# Reading a nanobody interface on ThiS, edit by edit

F68 is the residue to know first. It sits in a loop near the C-terminal end of the target, next to a second phenylalanine, F69, and together they give the surface a greasy, aromatic patch. The target is the thiamine biosynthesis protein ThiS from an alphaproteobacterium, a small sulfur carrier that ends in two glycines.

Target sequence: MFKKICIVNGNEFQINQTEFHLEDLVDKFMEDKNIKVAVAVNNKLVVKSEWKKKKIFNGDIIEIVQPFFGG

The binder is a nanobody, numbered here sequentially along its chain.

Starting nanobody sequence: QVQLVESGGGVVQAGGSLRLSCAASGSTDSIKAMAWYRQAPGNVRRLVAAISTADGRTNYEDSVRGRFTISRDNAENTVSLQMNSLKPEDTAIYYCNVQTRSRSTGVPYLSWGQGTQVTVSS

In the starting model, much of the binder gathers around those phenylalanines. A33 and A35 in CDR1 lie against F68, as do framework residues Y37 and L47. In CDR2, A50 touches both rings, S52 and R57 lie on F69, and N59 touches F69 while its side chain hydrogen-bonds to the backbone of F68. CDR3 covers the neighbouring loop: P108 and L110 pair backbone to backbone with the target's L45 and N43, and V107 and Y109 lie along K44. At the edge, W112 hydrogen-bonds to E63.

Structures and binding changes alike are computed predictions, and no experiment has checked them. Each design below was built on the template, meaning the best design so far.

## V98→P/P108→A

The first design combined two CDR3 edits, V98→P and P108→A, and is predicted to be deleterious, so the starting sequence stayed the template. V98 had only a marginal contact with the target's F68, whereas P108 lay on L45 and shared a backbone pairing with it. The model gave no reliable placement for the edited loop. Alanine offers less surface to L45, which may have contributed, but the two edits were never separated.

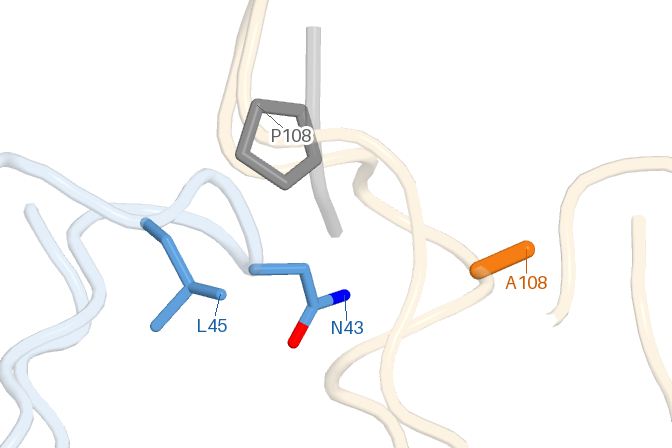
Close-up of P108→A beside target residues N43 and L45, with the old side chain in gray, the new one in orange and the target in blue. In every panel, a dashed line is a polar contact in that particular model; the text counts only contacts that most of the models share.

## R103→S

R103→S, further along CDR3, is predicted to be neutral, and the template was kept. Neither the arginine nor the serine held a steady contact with the target. Swapping a long, charged side chain for a short polar one probably mattered little because position 103 lies away from the interface.

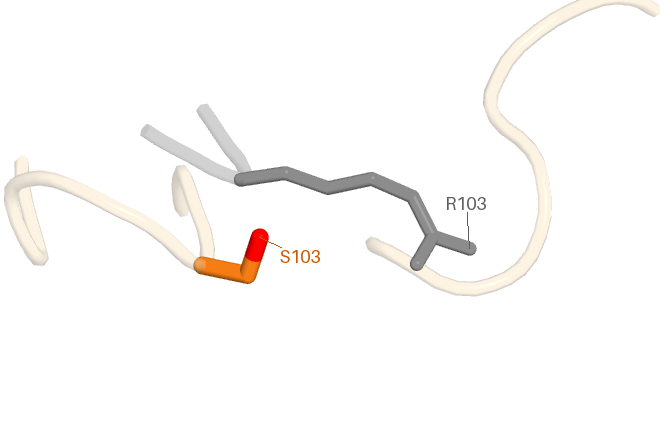
Close-up of R103→S, where no target residue is close enough to be drawn.

## L110→Q

With L110→Q, computed binding went up, and this design became the new template. L110 had touched the target's L45 and F68 and paired through its backbone with N43. Q110 instead hydrogen-bonded through its side chain to N9, E63 and the backbone of I64, and lay against V65. The whole pose shifted, costing L47 its backbone bond to Q66 while R45 gained a bond to the backbone of N9. A polar side chain probably suits the polar groups near this position better than leucine does, though the shift makes the gain hard to pin on one contact.

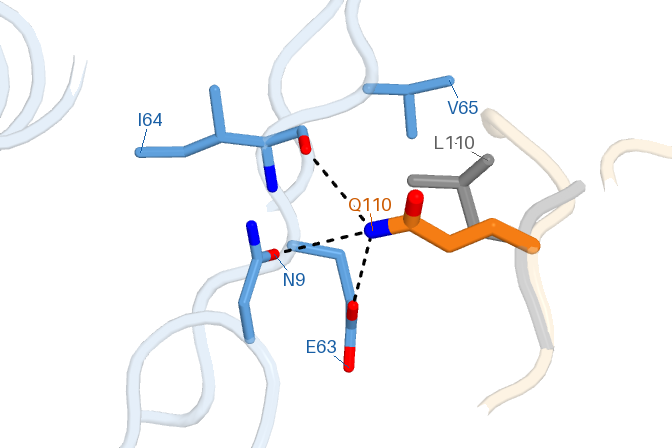
Close-up of L110→Q with target residues N9, E63, I64 and V65.

## A35→V/Q110→R

A35→V in CDR1 and Q110→R in CDR3 were tried together, and computed binding went down sharply. The template did not change. A35 had rested on the target's F68, and Q110 had its new set of hydrogen bonds; neither replacement could be placed with confidence. Arginine could in principle attract E63, but any such benefit did not carry the pair. Extra bulk at 35 is a plausible problem, though the design cannot say which edit did the harm.

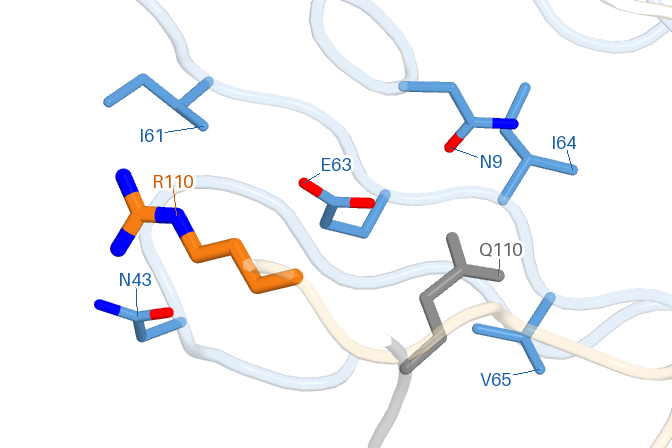
Close-up of Q110→R with target residues N9, N43, I61, E63, I64 and V65.

## A33→L/N59→I

This design, A33→L with N59→I, is predicted to be strongly deleterious, and it was not carried forward. A33 lay against the target's F68, while N59 bonded to that residue's backbone and touched F69. Isoleucine is similar in size to asparagine but has no polar group in its side chain, so it cannot make that bond. This may explain part of the loss; the larger leucine at 33 may explain some too.

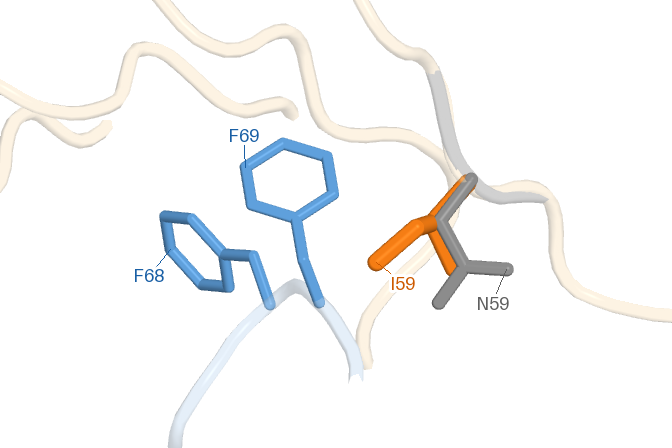
Close-up of N59→I with target residues F68 and F69.

## A35→Y/N59→F

A35→Y/N59→F also fared far worse than the template in the predictions, so the template stood. Both new side chains are aromatic, and both positions face the target's phenylalanines, where ring-on-ring contact might seem attractive. No dependable pose emerged. Phenylalanine cannot replace the side-chain hydrogen bond of N59, and tyrosine is much larger than alanine, but the two effects remain entangled.

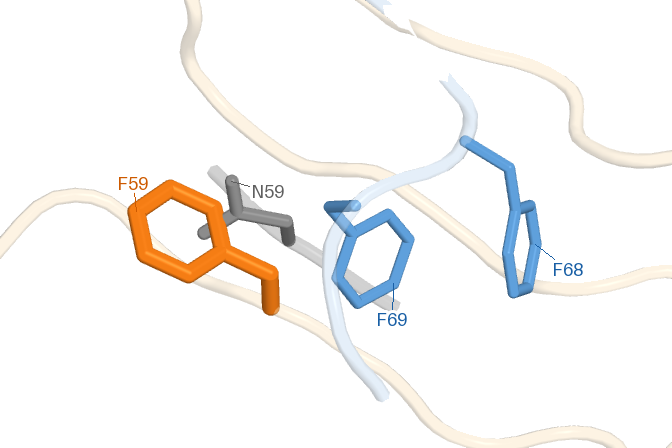
Close-up of N59→F with target residues F68 and F69.

## Q99→I

Made alone, the CDR3 edit Q99→I is predicted to be deleterious, and the template was retained. In the shifted pose, Q99 touched the target's V65 and F68 and hydrogen-bonded to the backbone of Q66. Isoleucine suits a greasy surface but cannot make that bond, a likely reason for the drop in this setting.

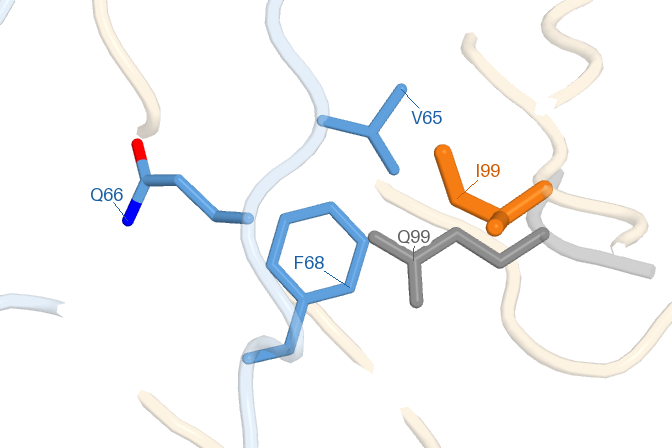
Close-up of Q99→I with target residues V65, Q66 and F68.

## R57→W/Q110→F

Computed binding fell a long way with R57→W in CDR2 and Q110→F in CDR3, leaving the template in place. R57 had lain on the target's F69, and Q110 had bonded to N9, E63 and the backbone of I64. Phenylalanine has no side-chain polar group with which to keep those bonds, which may account for some of the loss. The part played by tryptophan is unresolved.

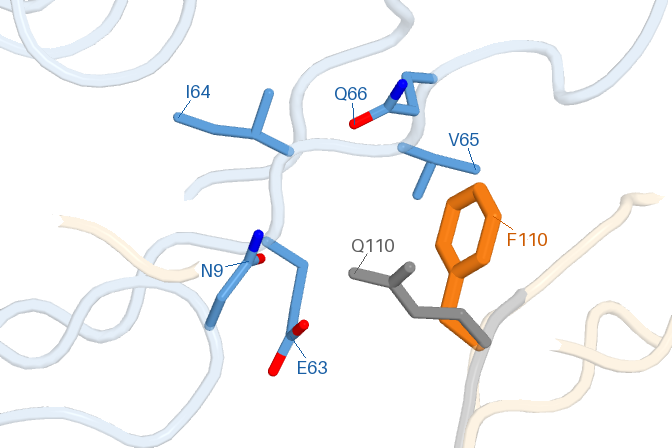
Close-up of Q110→F with target residues N9, E63, I64, V65 and Q66.

## I51→F/R57→W

Two CDR2 edits, I51→F and R57→W, are together predicted to be strongly deleterious; the template was unchanged. I51 had grazed the target's F69, and R57 had rested on it. Neither new aromatic side chain settled into a trustworthy position. Too much bulk around F69 is one possible reading, but R57→W was never tested by itself.

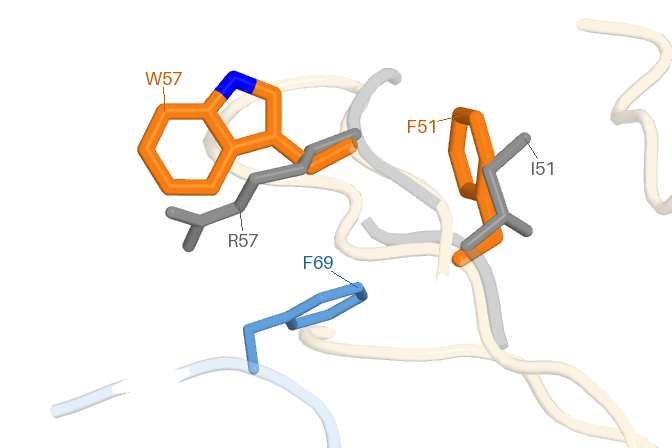
Close-up of R57→W and I51→F with target residue F69.

## N59→Q/N97→M

N59→Q in CDR2, paired with N97→M in CDR3, is predicted to be deleterious, and the design was set aside. Q59 still touched the target's F69 but lost the bond to the backbone of F68, while M97 made fuller contact with F68 than N97 had. R57 and Q99 gained bonds to the backbones of F69 and F68, yet Y37 and R45 lost theirs to Q66 and N9. Glutamine has the same amide group on a longer chain, so reach may matter at 59, although methionine could share the blame.

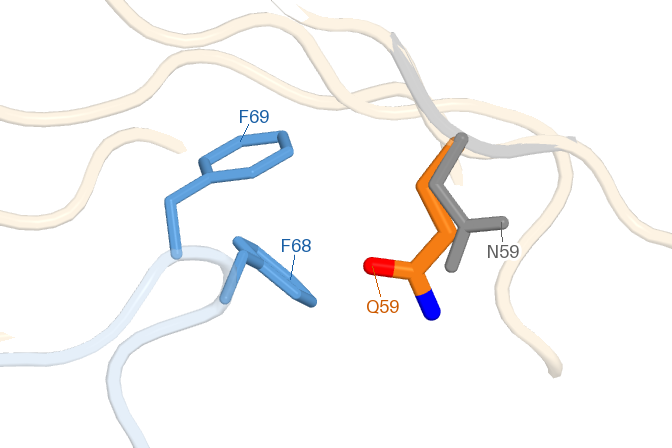
Close-up of N59→Q with target residues F68 and F69.

## N59→A

N59→A on its own sent computed binding down sharply, and the template held. This time only one side chain changed. Alanine cannot make the hydrogen bond to the backbone of the target's F68, and it offers F69 less surface. Losing both is the likely cause, and it strengthens the case that asparagine matters here.

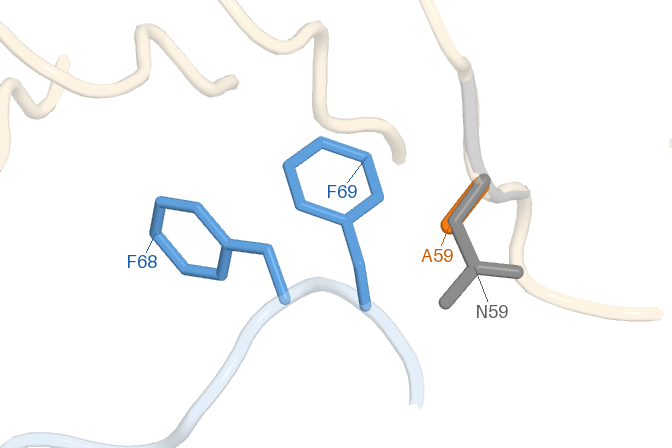
Close-up of N59→A with target residues F68 and F69.

## Q99→I/P108→Q

Q99→I returned, now joined by P108→Q, and the pair is predicted to be beneficial; it became the new template. The pose shifted again, restoring the bonds of Y37 and L47 to the target's Q66. I99 lay on L45 and F68, and Q108 paired backbone to backbone with L45. Q110 now paired with N43 through its backbone and kept a side-chain bond to E63. Since Q99→I alone had fared worse, its value seems to depend on its partner, perhaps because the greasy side chain meets greasy neighbours in this pose.

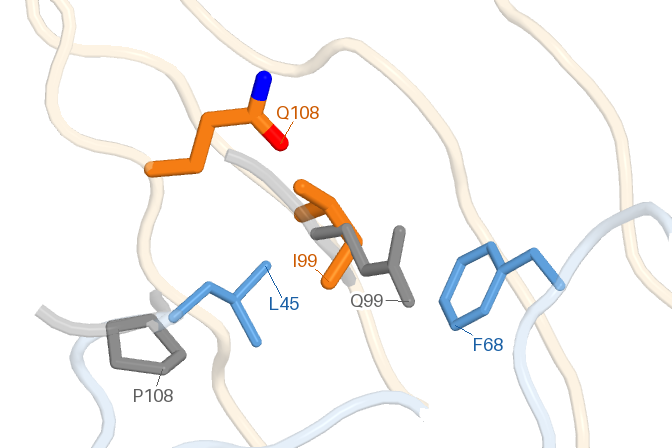
Close-up of P108→Q and Q99→I with target residues L45 and F68.

## Q110→S

With Q110→S, computed binding went down, and the template was kept. Serine preserved the backbone pairing with the target's N43 but lost the side-chain bond to E63 and the contacts with A40 and N43. It is polar too, so the shorter reach is the probable weakness.

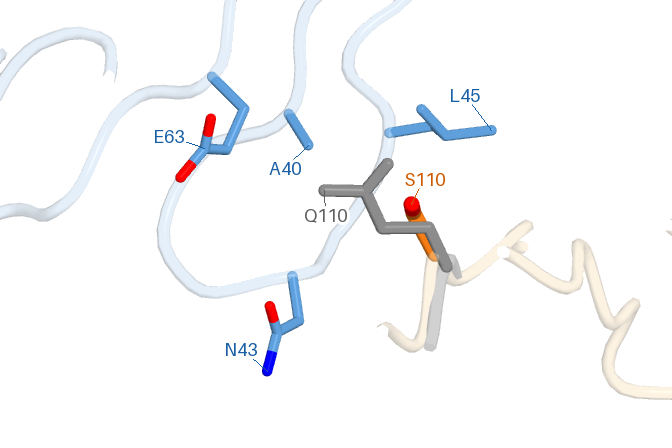
Close-up of Q110→S with target residues A40, N43, L45 and E63.

## I99→W

I99→W is predicted to be strongly deleterious, and the template stayed put. Tryptophan touched the same target residues as isoleucine, L45 and F68, so the contacts do not explain the size of the drop. Its greater bulk may strain the surroundings, but that is only a guess.

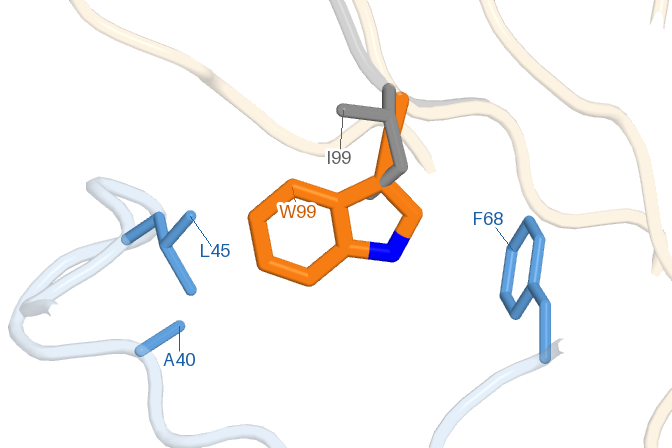
Close-up of I99→W with target residues A40, L45 and F68.

## N97→S/V107→N

N97→S and V107→N, both in CDR3, are together predicted to be beneficial, and this design became the template. S97 still lay on the target's F68 and N107 on K44. Around them, Y109 gained contact with N43, and Q110 traded its bond to E63 for contact with L45. Asparagine may suit the charged, exposed K44 better than valine, but the contacts do not clearly account for the gain or divide it between the edits.

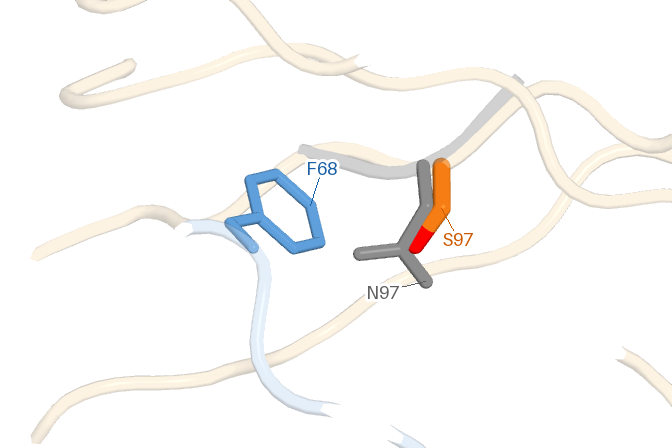
Close-up of N97→S with target residue F68.

## A33→V/Y109→E

A33→V in CDR1 and Y109→E in CDR3 together brought a large fall in computed binding, so the template was not replaced. A33 had rested on the target's F68, and Y109 on N43 and K44. Glutamate could attract the lysine's charge, yet no convincing pose resulted. Losing tyrosine's broad contact may outweigh that attraction, with added bulk at 33 as another candidate.

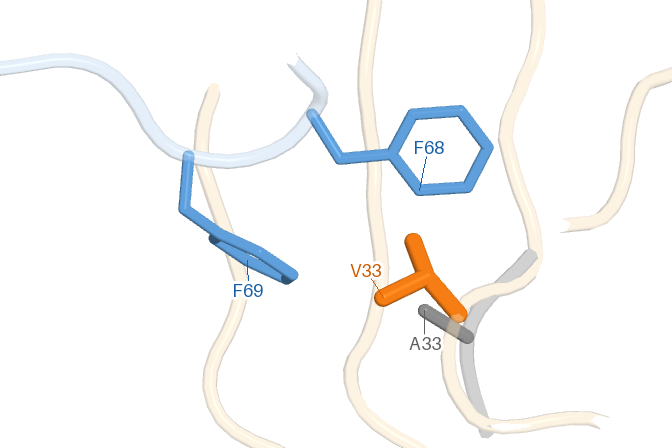
Close-up of A33→V with target residues F68 and F69.

## The final design

The overall best is the N97→S/V107→N design, which also carries L110→Q, Q99→I and P108→Q. Its computed binding is far better than that of the starting nanobody, and its interface is modelled with confidence.

Final nanobody sequence: QVQLVESGGGVVQAGGSLRLSCAASGSTDSIKAMAWYRQAPGNVRRLVAAISTADGRTNYEDSVRGRFTISRDNAENTVSLQMNSLKPEDTAIYYCSVITRSRSTGNQYQSWGQGTQVTVSS

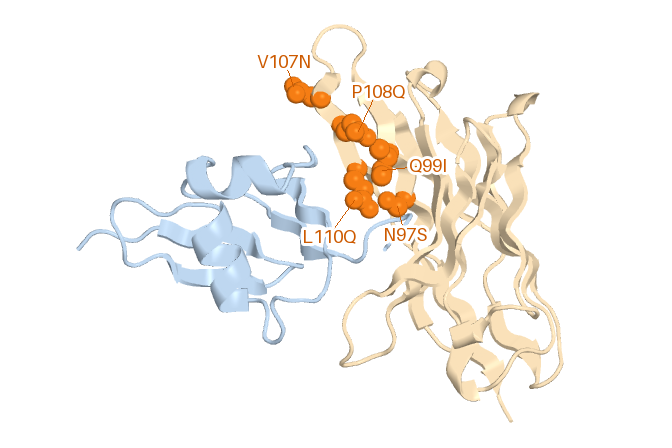
The whole final complex, with the target in pale blue, the binder in pale orange and the side chains that differ from the start as orange spheres.

## What this target wants from a binder

The predictions favor a binder that covers F68 and F69 without crowding them. Position 59 has the clearest demand: asparagine, which touches F69 and bonds to the backbone of F68. Alanine alone fared far worse, and isoleucine, phenylalanine and glutamine all appeared in losing pairs. Small alanines at 33 and 35 look safest, though larger residues there were only tried alongside other edits. The same doubt covers R57→W, which lost in both of its pairings.

In CDR3, position 110 favors glutamine: leucine and serine compared poorly in direct swaps, and arginine and phenylalanine failed in company. Isoleucine at 99 is favored together with glutamine at 108, not as a lone change in the earlier pose, and tryptophan at 99 is best avoided. Serine at 97 and asparagine at 107 are favored as a pair. Y109 is worth keeping over K44, with the caution that its one replacement was not tested alone. Position 103, away from the target, appears free to vary, at least between arginine and serine.